The target is a diguanylate cyclase from Vibrio ishigakensis, possibly just one domain of the full protein. Enzymes of this family make the bacterial messenger cyclic di-GMP.

Target sequence: MQDELTSLPNRRYFVYTLKNLVRNAKYTRTQFAVINLDLDGFKSINDEYGHTSGDLLLKQVARVLRSAVRATDVVARVGGDEFLIIASRIAQESEVTKLVEGIQHKVESENYLVRGAMVKTQVSIGFSMYKDKQTTFDNLLSSADINMYKNKALKRKLKGLRQEEKDAVNALENHD

The site is mostly helical, with contributions from strands and a loop. The starting design is a 63-residue minibinder that meets it mainly through its first and third helices and its tail.

Starting binder: GAAELRRRYPEQFLEIYFVEHPADPGETPAARRARAARVERTPGFQRALDSRLRRHAWLLSDD

Predicted complex (target, then binder):
């Protein structure tokens, strides 16, 4: 069960794998994380460079994501510009935070070749952890989604504040 | 389950809204609850919430 474009595991494989992991984990003391990742501005890449360029970007991002995680981790493309990751064999949350920071750095530092242009892309990432038997399958998925969207909201808020600072500085510089 | 998710998603999704639209300093818990209720009634919030609920359902679907 693979995504035709990227050859990563697809949506159905990811969901099946995660359900089994949650089922088995409540009989053990294993910890793992679900990581939800979206490409920022993917629509703009398609609009500016065409859908072939969007597809080229997705293939390259898939390769970078695979390289940023362990062989035992699952990287899936679930649709459009959205990826889900299962990070296994995690002892504590700080390991997931470090992994997420590494993923973000690798994806954002790479230059991507799309139909005659080199582009960069940013990502929004959220994660959730299975900690114990009270952690449900639905909560894992929903919390990773919500945490990703909280990070998107924070990024938009900070970008707005930086623009307001630039506008204020420009206004001061234009006074006599 | 589904019932729990429908209850929990709105609470978490309101936190996203409040990151983007922080309260004035000194907002009381009662004022925050009133603001939350007004936000929940807006069509924009409901569309965004429905979008995330539909995505969750789609993720789990056989299609």
């Amino acid at each position: 069960m693979q995504d035709e474009l990227t050859s990563l595991p697809n949506r159905r494989y990811f969901v099946y794998t995660l359900k089994n992991l949650v089922r088995n984990a409540k009989y053990t003391r294993t910890q793992f994380a679900v990581i939800n990742l979206d490409l920022d501005g993917f629509k703009s890449i398609n609009d500016e460079y065409g859908h072939t360029s969007g597809d080229l970007l997705l293939k390259q991002v898939a390769r970078v994501l695979r390289s940023a995680v362990r062989a035992t981790d699952v990287v899936a493309r679930v649709g459009g510009d959205e990826f889900l990751i299962i990070a296994s064999r995690i002892a504590q949350e700080s390991e997931v935070t470090k992994l997420v920071e590494g993923i973000q750095h690798k994806v954002e530092s790479e230059n991507y070749l799309v139909r005659g242009a080199m582009v960069k892309t940013q990502v929004s990432i959220g994660f959730s952890m299975y900690k114990d038997k009270q952690t449900t399958f639905d909560n894992l998925l929903s919390s990773a989604d919500i945490n990703m969207y909280k990070n998107k909201a924070l990024k938009r808020k900070l970008k707005g504040l930086r623009q307001e600072e630039k506008d204020a500085v420009n206004a001061l510089e234009n006074h006599d | 389950g589904a019932a729990e998710l429908r209850r929990r998603y709105p609470e978490q999704f309101l936190e996203i809204y409040f990151v983007e639209h922080p309260a004035d300093p000194g907002e009381t818990p009662a004022a925050r609850r009133a603001r939350a209720a007004r936000v929940e009634r807006t069509p924009g919030f409901q569309r965004a919430l429905d979008s995330r609920l539909r995505r969750h359902a789609w993720l789990l679907s056989d299609d």

Every structure and every change in binding here comes from computation, not experiment. Each mutant is built from and compared with the reference, meaning the best design so far.

## Mutant 1: position 56

With tyrosine in place of His56, in the third helix, the binder is predicted to bind more weakly. The histidine hydrogen-bonds to the target's Asp138 and rests against its Leu141. The mutant cannot be placed reliably, but a larger ring may fit this spot poorly. Histidine stays.

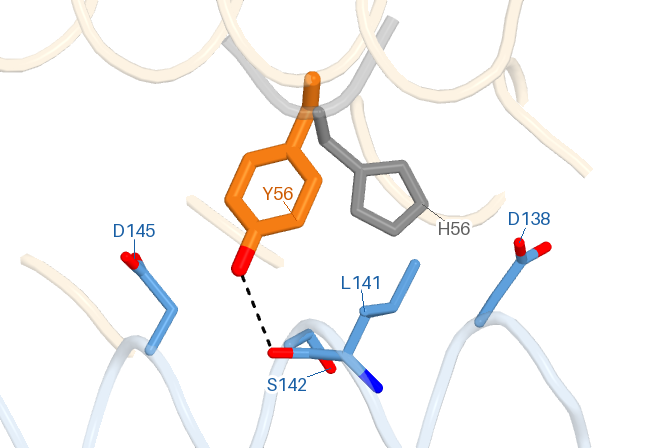
Tyrosine in place of His56 near target Asp138, Leu141, Ser142 and Asp145, with the old side chain gray, the new one orange and target residues blue. Here and below, any dashes link polar atoms that lie close in one sampled model; the text counts only contacts that most of the models share.

## Mutant 2: positions 59 and 63

Phenylalanine in place of Leu59 and tyrosine in place of Asp63 together weaken predicted binding. Leu59, in the third helix, nestles among the target's Arg11, Val78, Leu84 and Leu141, while Asp63, in the tail, bonds to Arg11 through the backbone. A rigid ring might crowd the leucine's pocket, but the pose is uncertain and either mutation could be responsible. Both are dropped.

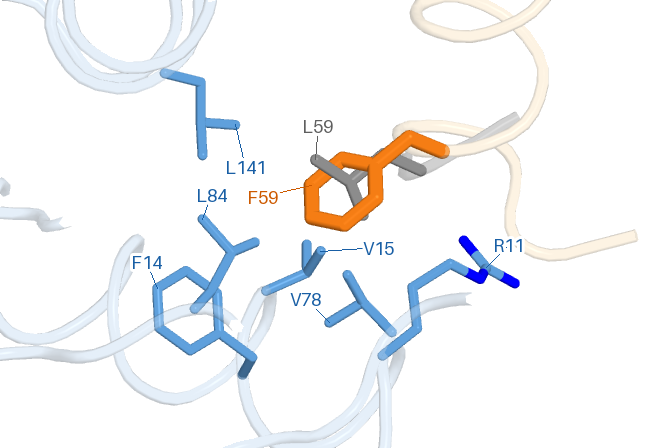
Phenylalanine in place of Leu59, near target Arg11, Val78, Leu84 and Leu141.

## Mutant 3: positions 13 and 52

This mutant has isoleucine in place of Phe13 and glutamine in place of Arg52, and is predicted to bind more weakly. In the first helix, position 13 gives up only a faint contact with target Ile146. In the third, Arg52 has a salt bridge to target Asp145 and a hydrogen bond to Tyr149, whereas the shorter, neutral glutamine merely grazes them. That loss is the likelier cause, though it is not isolated. Neither mutation is kept.

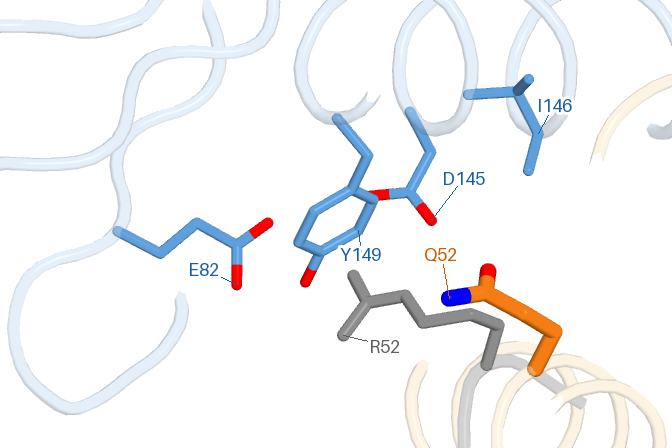
Glutamine in place of Arg52, near target Glu82, Asp145, Ile146 and Tyr149.

## Mutant 4: position 55

Predicted binding becomes much weaker with valine in place of Arg55. From the third helix, the arginine forms salt bridges with the target's Glu82 and Asp145. No dependable pose emerges, but valine has neither the charge nor the reach to serve these acids. Arginine remains.

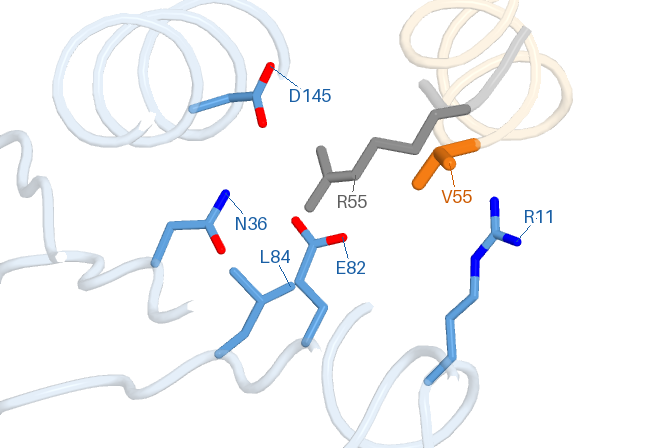
Valine in place of Arg55, near target Glu82 and Asp145.

## Mutant 5: position 59

Glutamate in place of Leu59 gives a binder predicted to bind far more weakly. Its placement is unresolved, but the old pose would put a negative charge among the target's greasy Val78, Leu84 and Leu141. Shedding water to enter such a pocket is costly, which probably explains the result. Leucine stays.

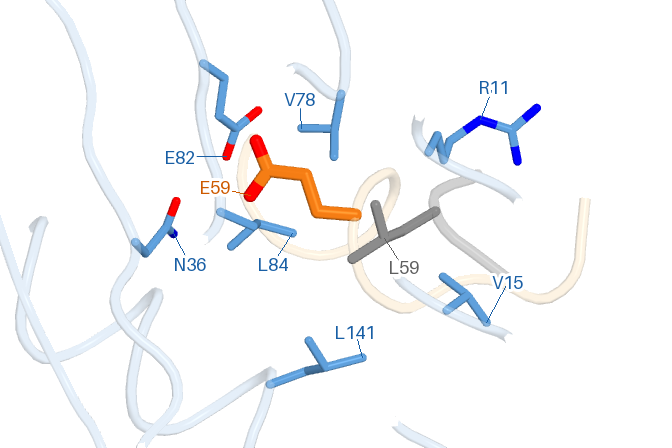
Glutamate in place of Leu59, laid onto the earlier pose near target Val78, Leu84 and Leu141.

## Mutant 6: positions 19 and 58

With isoleucine in place of Val19 and arginine in place of Trp58, the design is predicted to bind more tightly. In the first helix, the larger isoleucine keeps valine's contacts with target Ala153 and Leu154 and also reaches Lys150. In the third, arginine keeps the backbone hydrogen bond to target Arg11 but loses tryptophan's packing against Arg11 and Val78. The credit cannot be divided, and the pair becomes the new reference.

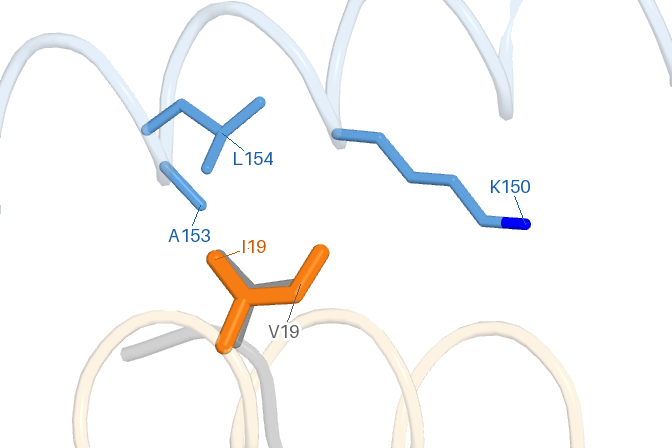
Isoleucine in place of Val19, near target Lys150, Ala153 and Leu154.

## Mutant 7: position 56

A binder with arginine in place of His56 is predicted to bind much more weakly. Arginine forms a salt bridge with the target's Asp138, but histidine's hydrogen bond and its contact with Leu141 disappear. Taken with the tyrosine result, this suggests that a compact fit matters more here than opposite charge. Histidine is retained.

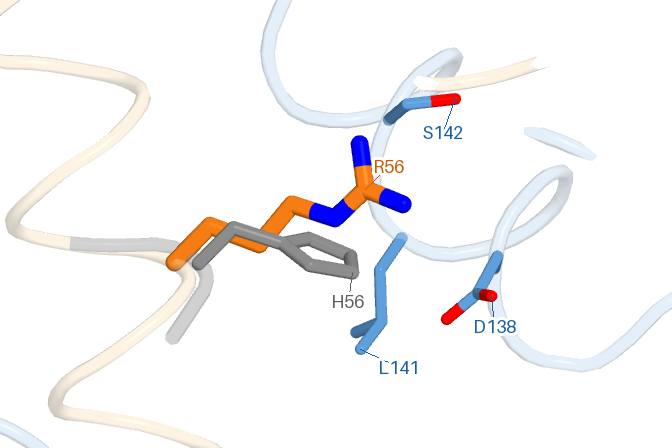
Arginine in place of His56, near target Asp138, Leu141 and Ser142.

## Mutant 8: position 48

Glutamine in place of Ala48, in the third helix, tightens predicted binding. Alanine has no lasting contact, and glutamine only brushes the target's Tyr149. Elsewhere, the binder's Arg8 gains hydrogen bonds to target Ser142 and Ser143, and its Tyr9 regains one to Asp145 that was lost in mutant 6. The benefit may be indirect, through a small change in how the binder sits. This is now the reference.

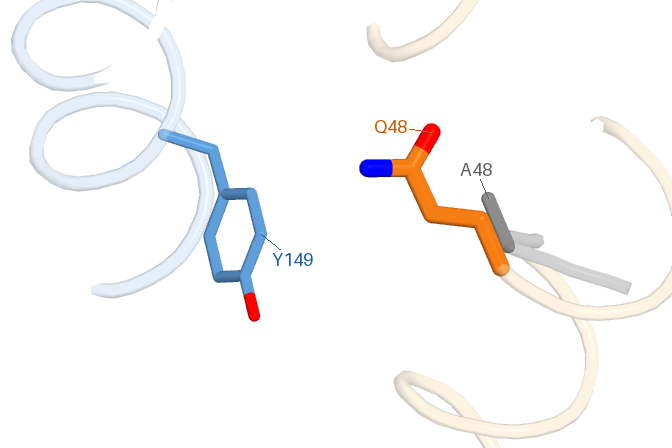
Glutamine in place of Ala48, near target Tyr149.

## Mutant 9: position 58

With methionine in place of Arg58, binding is predicted to be far weaker. In the current reference, this arginine also reaches the target's Glu82 with a salt bridge and hydrogen-bonds to the backbone of Val78. The mutant's pose is unclear, but methionine's nonpolar side chain could do neither. Arginine stays.

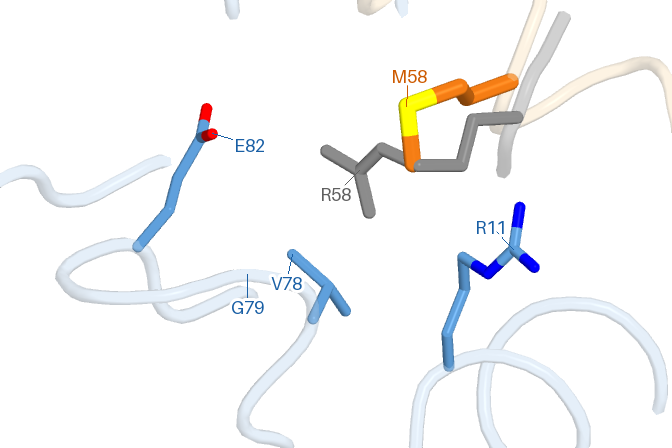
Methionine in place of Arg58, near target Arg11, Val78, Gly79 and Glu82.

## Mutant 10: position 9

Histidine in place of Tyr9, in the first helix, sharply weakens predicted binding. Tyrosine lies against the target's Ser142 and Ile146 and hydrogen-bonds to Asp145. The shorter histidine may be unable to do both jobs, although there is no trustworthy pose to confirm it. Tyrosine is kept.

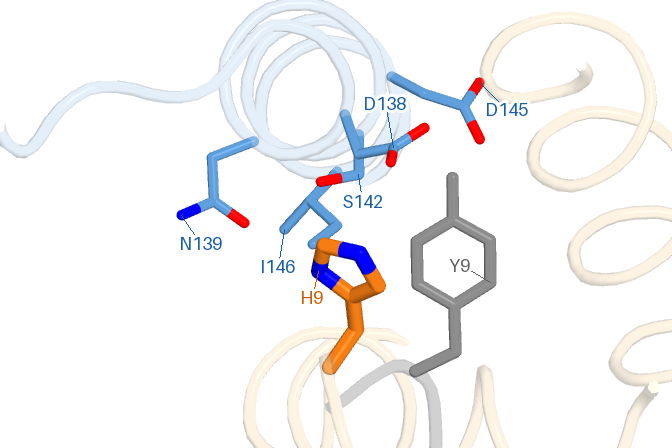
Histidine in place of Tyr9, laid onto the earlier pose near target Ser142, Asp145 and Ile146.

## Mutant 11: positions 5 and 60

The mutant with isoleucine in place of Leu5 and phenylalanine in place of Leu60 is predicted to bind far more weakly. Leu5, in the first helix, touches target Ser142, and Leu60, ending the third, touches Phe137. Both swaps stay hydrophobic but change shape, so poor fit is plausible. With the pose unresolved, neither can be singled out, and both are discarded.

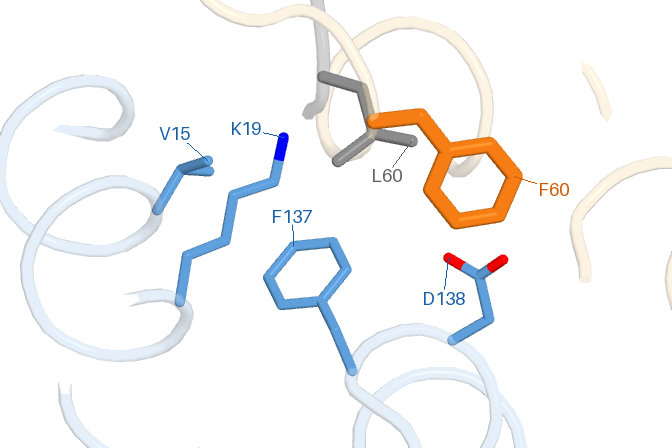
Phenylalanine in place of Leu60, near target Val15, Lys19, Phe137 and Asp138.

## Mutant 12: positions 16 and 56

Tyrosine in place of Ile16, combined with lysine in place of His56, is predicted to weaken binding greatly. Ile16, in the first helix, fits against the target's Tyr149 and Lys150, where a ring may be too bulky. Lysine, like arginine before it, trades the histidine ring beside target Asp138 for a long charged chain. The complex is too uncertain to apportion blame, and the reference stands.

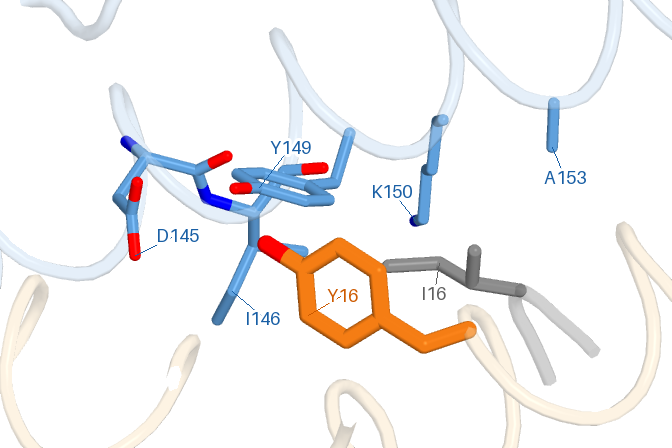
Tyrosine in place of Ile16, laid onto the earlier pose near target Tyr149, Lys150 and Ala153.

## Mutant 13: positions 5 and 50

With glutamine in place of Leu5 and glutamate in place of Asp50, predicted binding is about the same. Where leucine simply touches target Ser142, glutamine hydrogen-bonds to Asn139 and Ser142 and lies against Asp138. Position 50, in the third helix, has no persistent contact either way. The binder's Leu59 loses its backbone bond to target Arg11, perhaps offsetting the gains. The pair is not carried forward.

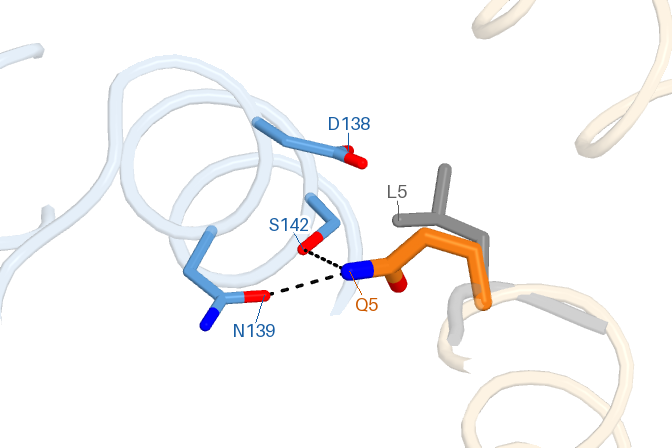
Glutamine in place of Leu5, near target Asp138, Asn139 and Ser142.

## Mutant 14: position 12

Tryptophan in place of Gln12 yields a design predicted to bind much more weakly. The glutamine, in the first helix, sits against the target's Ile146. A hydrophobic neighbor does not guarantee room for a large ring, and crowding is a reasonable guess, though the mutant has no well-defined pose. Glutamine remains.

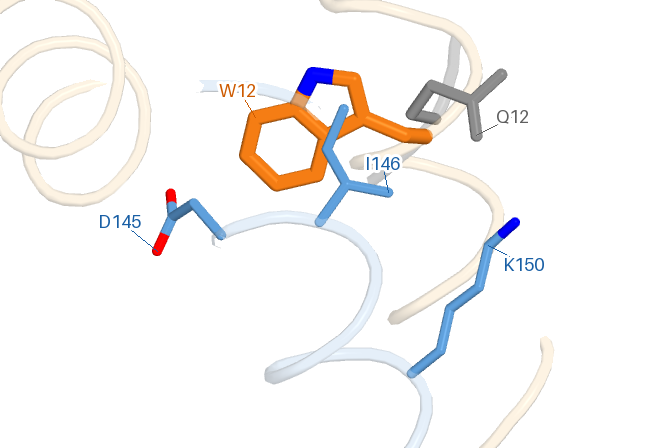
Tryptophan in place of Gln12, laid onto the earlier pose near target Asp145, Ile146 and Lys150.

## Mutant 15: position 58

With lysine in place of Arg58, the binder is predicted to bind far more weakly. Its pose is uncertain, but positive charge alone appears insufficient. Arginine's broad, forked tip can engage target Glu82 and the Val78 backbone together, which lysine and methionine presumably cannot. Arginine is retained.

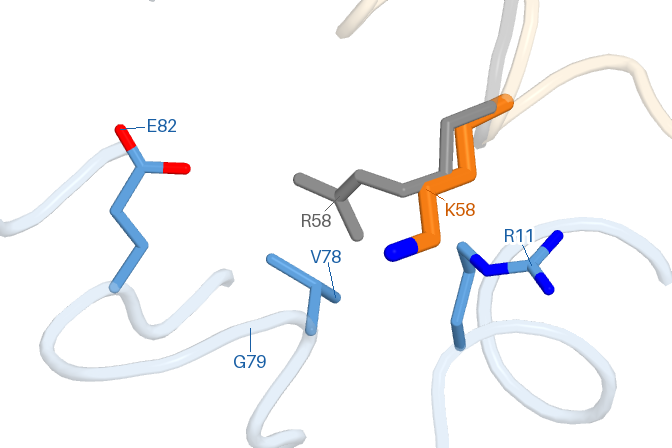
Lysine in place of Arg58, near target Arg11, Val78, Gly79 and Glu82.

## Mutant 16: positions 52 and 59

Predicted binding falls steeply with histidine in place of Arg52 and isoleucine in place of Leu59. Arg52 now bridges to the target's Glu82 as well as Asp145, a hard task for a short, mostly neutral histidine. Isoleucine branches nearer the backbone than leucine and may sit badly by target Val78 and Leu84. No reliable pose separates these explanations, and neither mutation is kept.

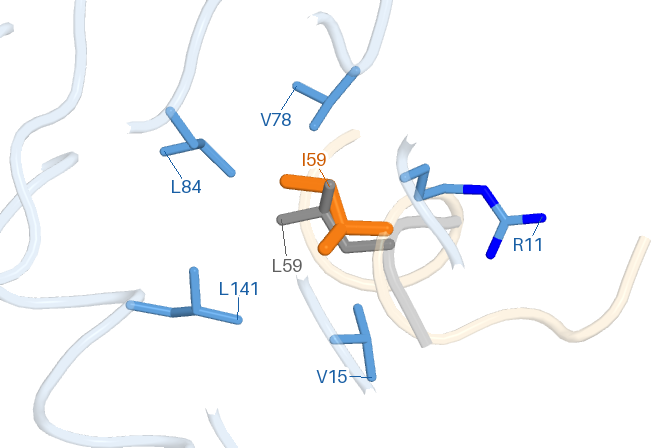
Isoleucine in place of Leu59, near target Arg11, Val78, Leu84 and Leu141.

## Mutant 17: positions 5 and 10

Given glutamine in place of Leu5 and leucine in place of Pro10, the binder is predicted to bind more tightly. Glutamine again hydrogen-bonds to target Asn139 and Ser142, and the binder's Arg8 adds a bond to Asn139. Position 10 stays off the target, but removing proline may steady the first helix. Since the same glutamine brought no net gain in mutant 13, its partner mutation seems to matter. Both enter the reference.

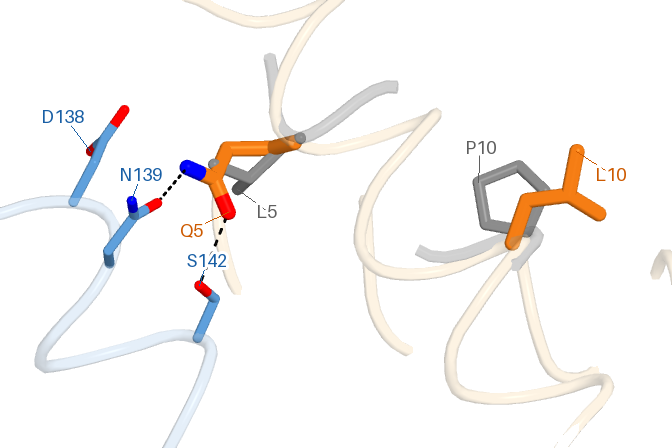
Glutamine in place of Leu5 and leucine in place of Pro10, with target Asp138, Asn139 and Ser142.

## Mutant 18: positions 8 and 60

Phenylalanine in place of Arg8 and tyrosine in place of Leu60 make predicted binding far weaker. In the first helix, arginine's hydrogen bonds to target Asn139, Ser142 and Ser143 give way to simple contact with Ser142, and the binder's Gln5 loses its bond to Asn139. Tyr60 keeps leucine's contact with target Phe137 and adds Asp138. The dismantled polar network is the likelier cause, though the tyrosine may contribute. Both are dropped.

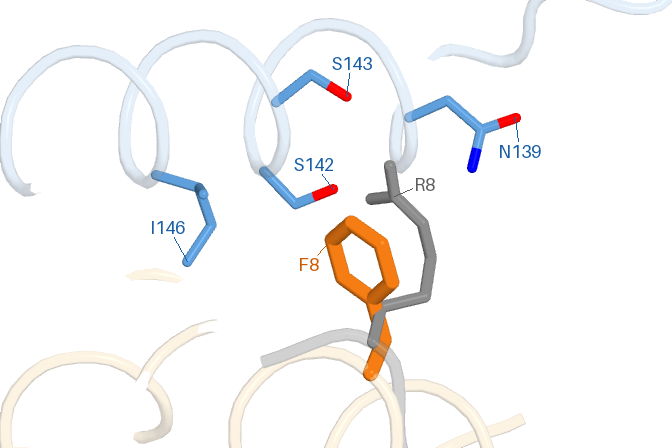
Phenylalanine in place of Arg8, near target Asn139, Ser142, Ser143 and Ile146.

## Mutant 19: position 59

Methionine in place of Leu59 leaves predicted binding essentially unchanged. It keeps the backbone bond to target Arg11 and the contacts with Val78 and Leu84, and reaches Leu141, which leucine no longer does in this reference. Elsewhere, the binder's Ile19 loses a backbone bond to target Lys157. A flexible, nonpolar chain seems to suit the pocket about as well as leucine, which stays.

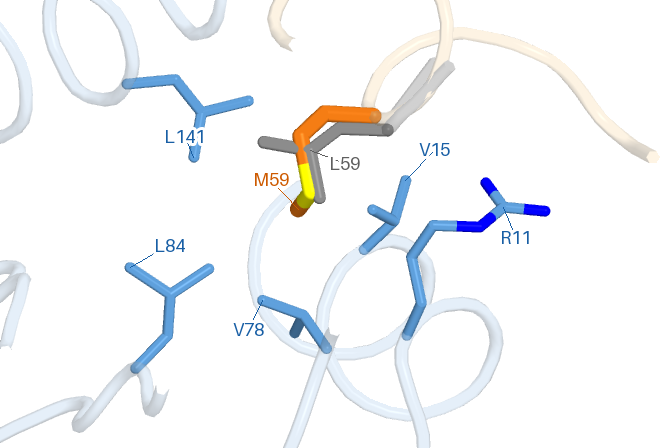
Methionine in place of Leu59, near target Arg11, Val78, Leu84 and Leu141.

## What this target wants

The best design overall is mutant 17, carrying Gln5, Leu10, Ile19, Gln48 and Arg58. It is predicted to bind far more tightly than the start, with a confidently modelled interface.

Final binder: GAAEQRRRYLEQFLEIYFIEHPADPGETPAARRARAARVERTPGFQRQLDSRLRRHARLLSDD

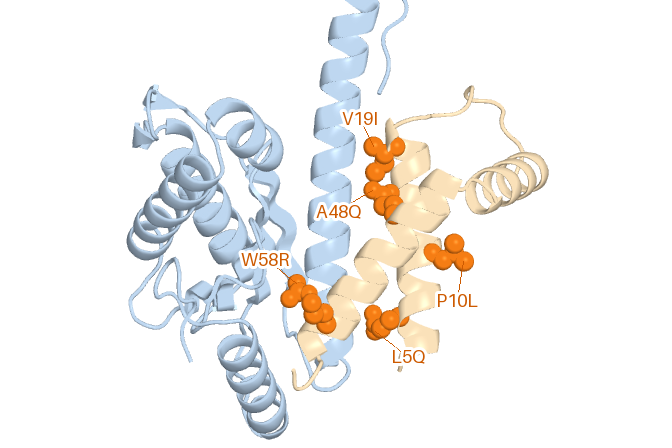
The final complex, with the target pale blue, the binder pale orange and side chains that differ from the start as orange spheres.

Along the binder's first helix, the predictions favor hydrogen-bonding side chains, Gln5 and Arg8, facing the target's Asn139, Ser142 and Ser143, and Tyr9 reaching Asp145. Moderately sized residues at binder positions 12, 16 and 19 cover the target's surface from Ile146 to Leu154.

In the third helix, they favor arginines at 52 and 55 for the target's Glu82 and Asp145, histidine at 56 for Asp138 and Leu141, and leucine or methionine at 59 for the pocket by Val78 and Leu84. Arginine at 58 beats lysine and methionine, although the final model shows only its backbone bond to target Arg11. Glutamine at 48 helps despite little direct contact.

The predictions argue against a negative charge at 59, removing the arginines, and replacing His56 or Tyr9. Bulky rings also fare poorly at 12 and, in paired mutations, at 8, 16, 59 and 60.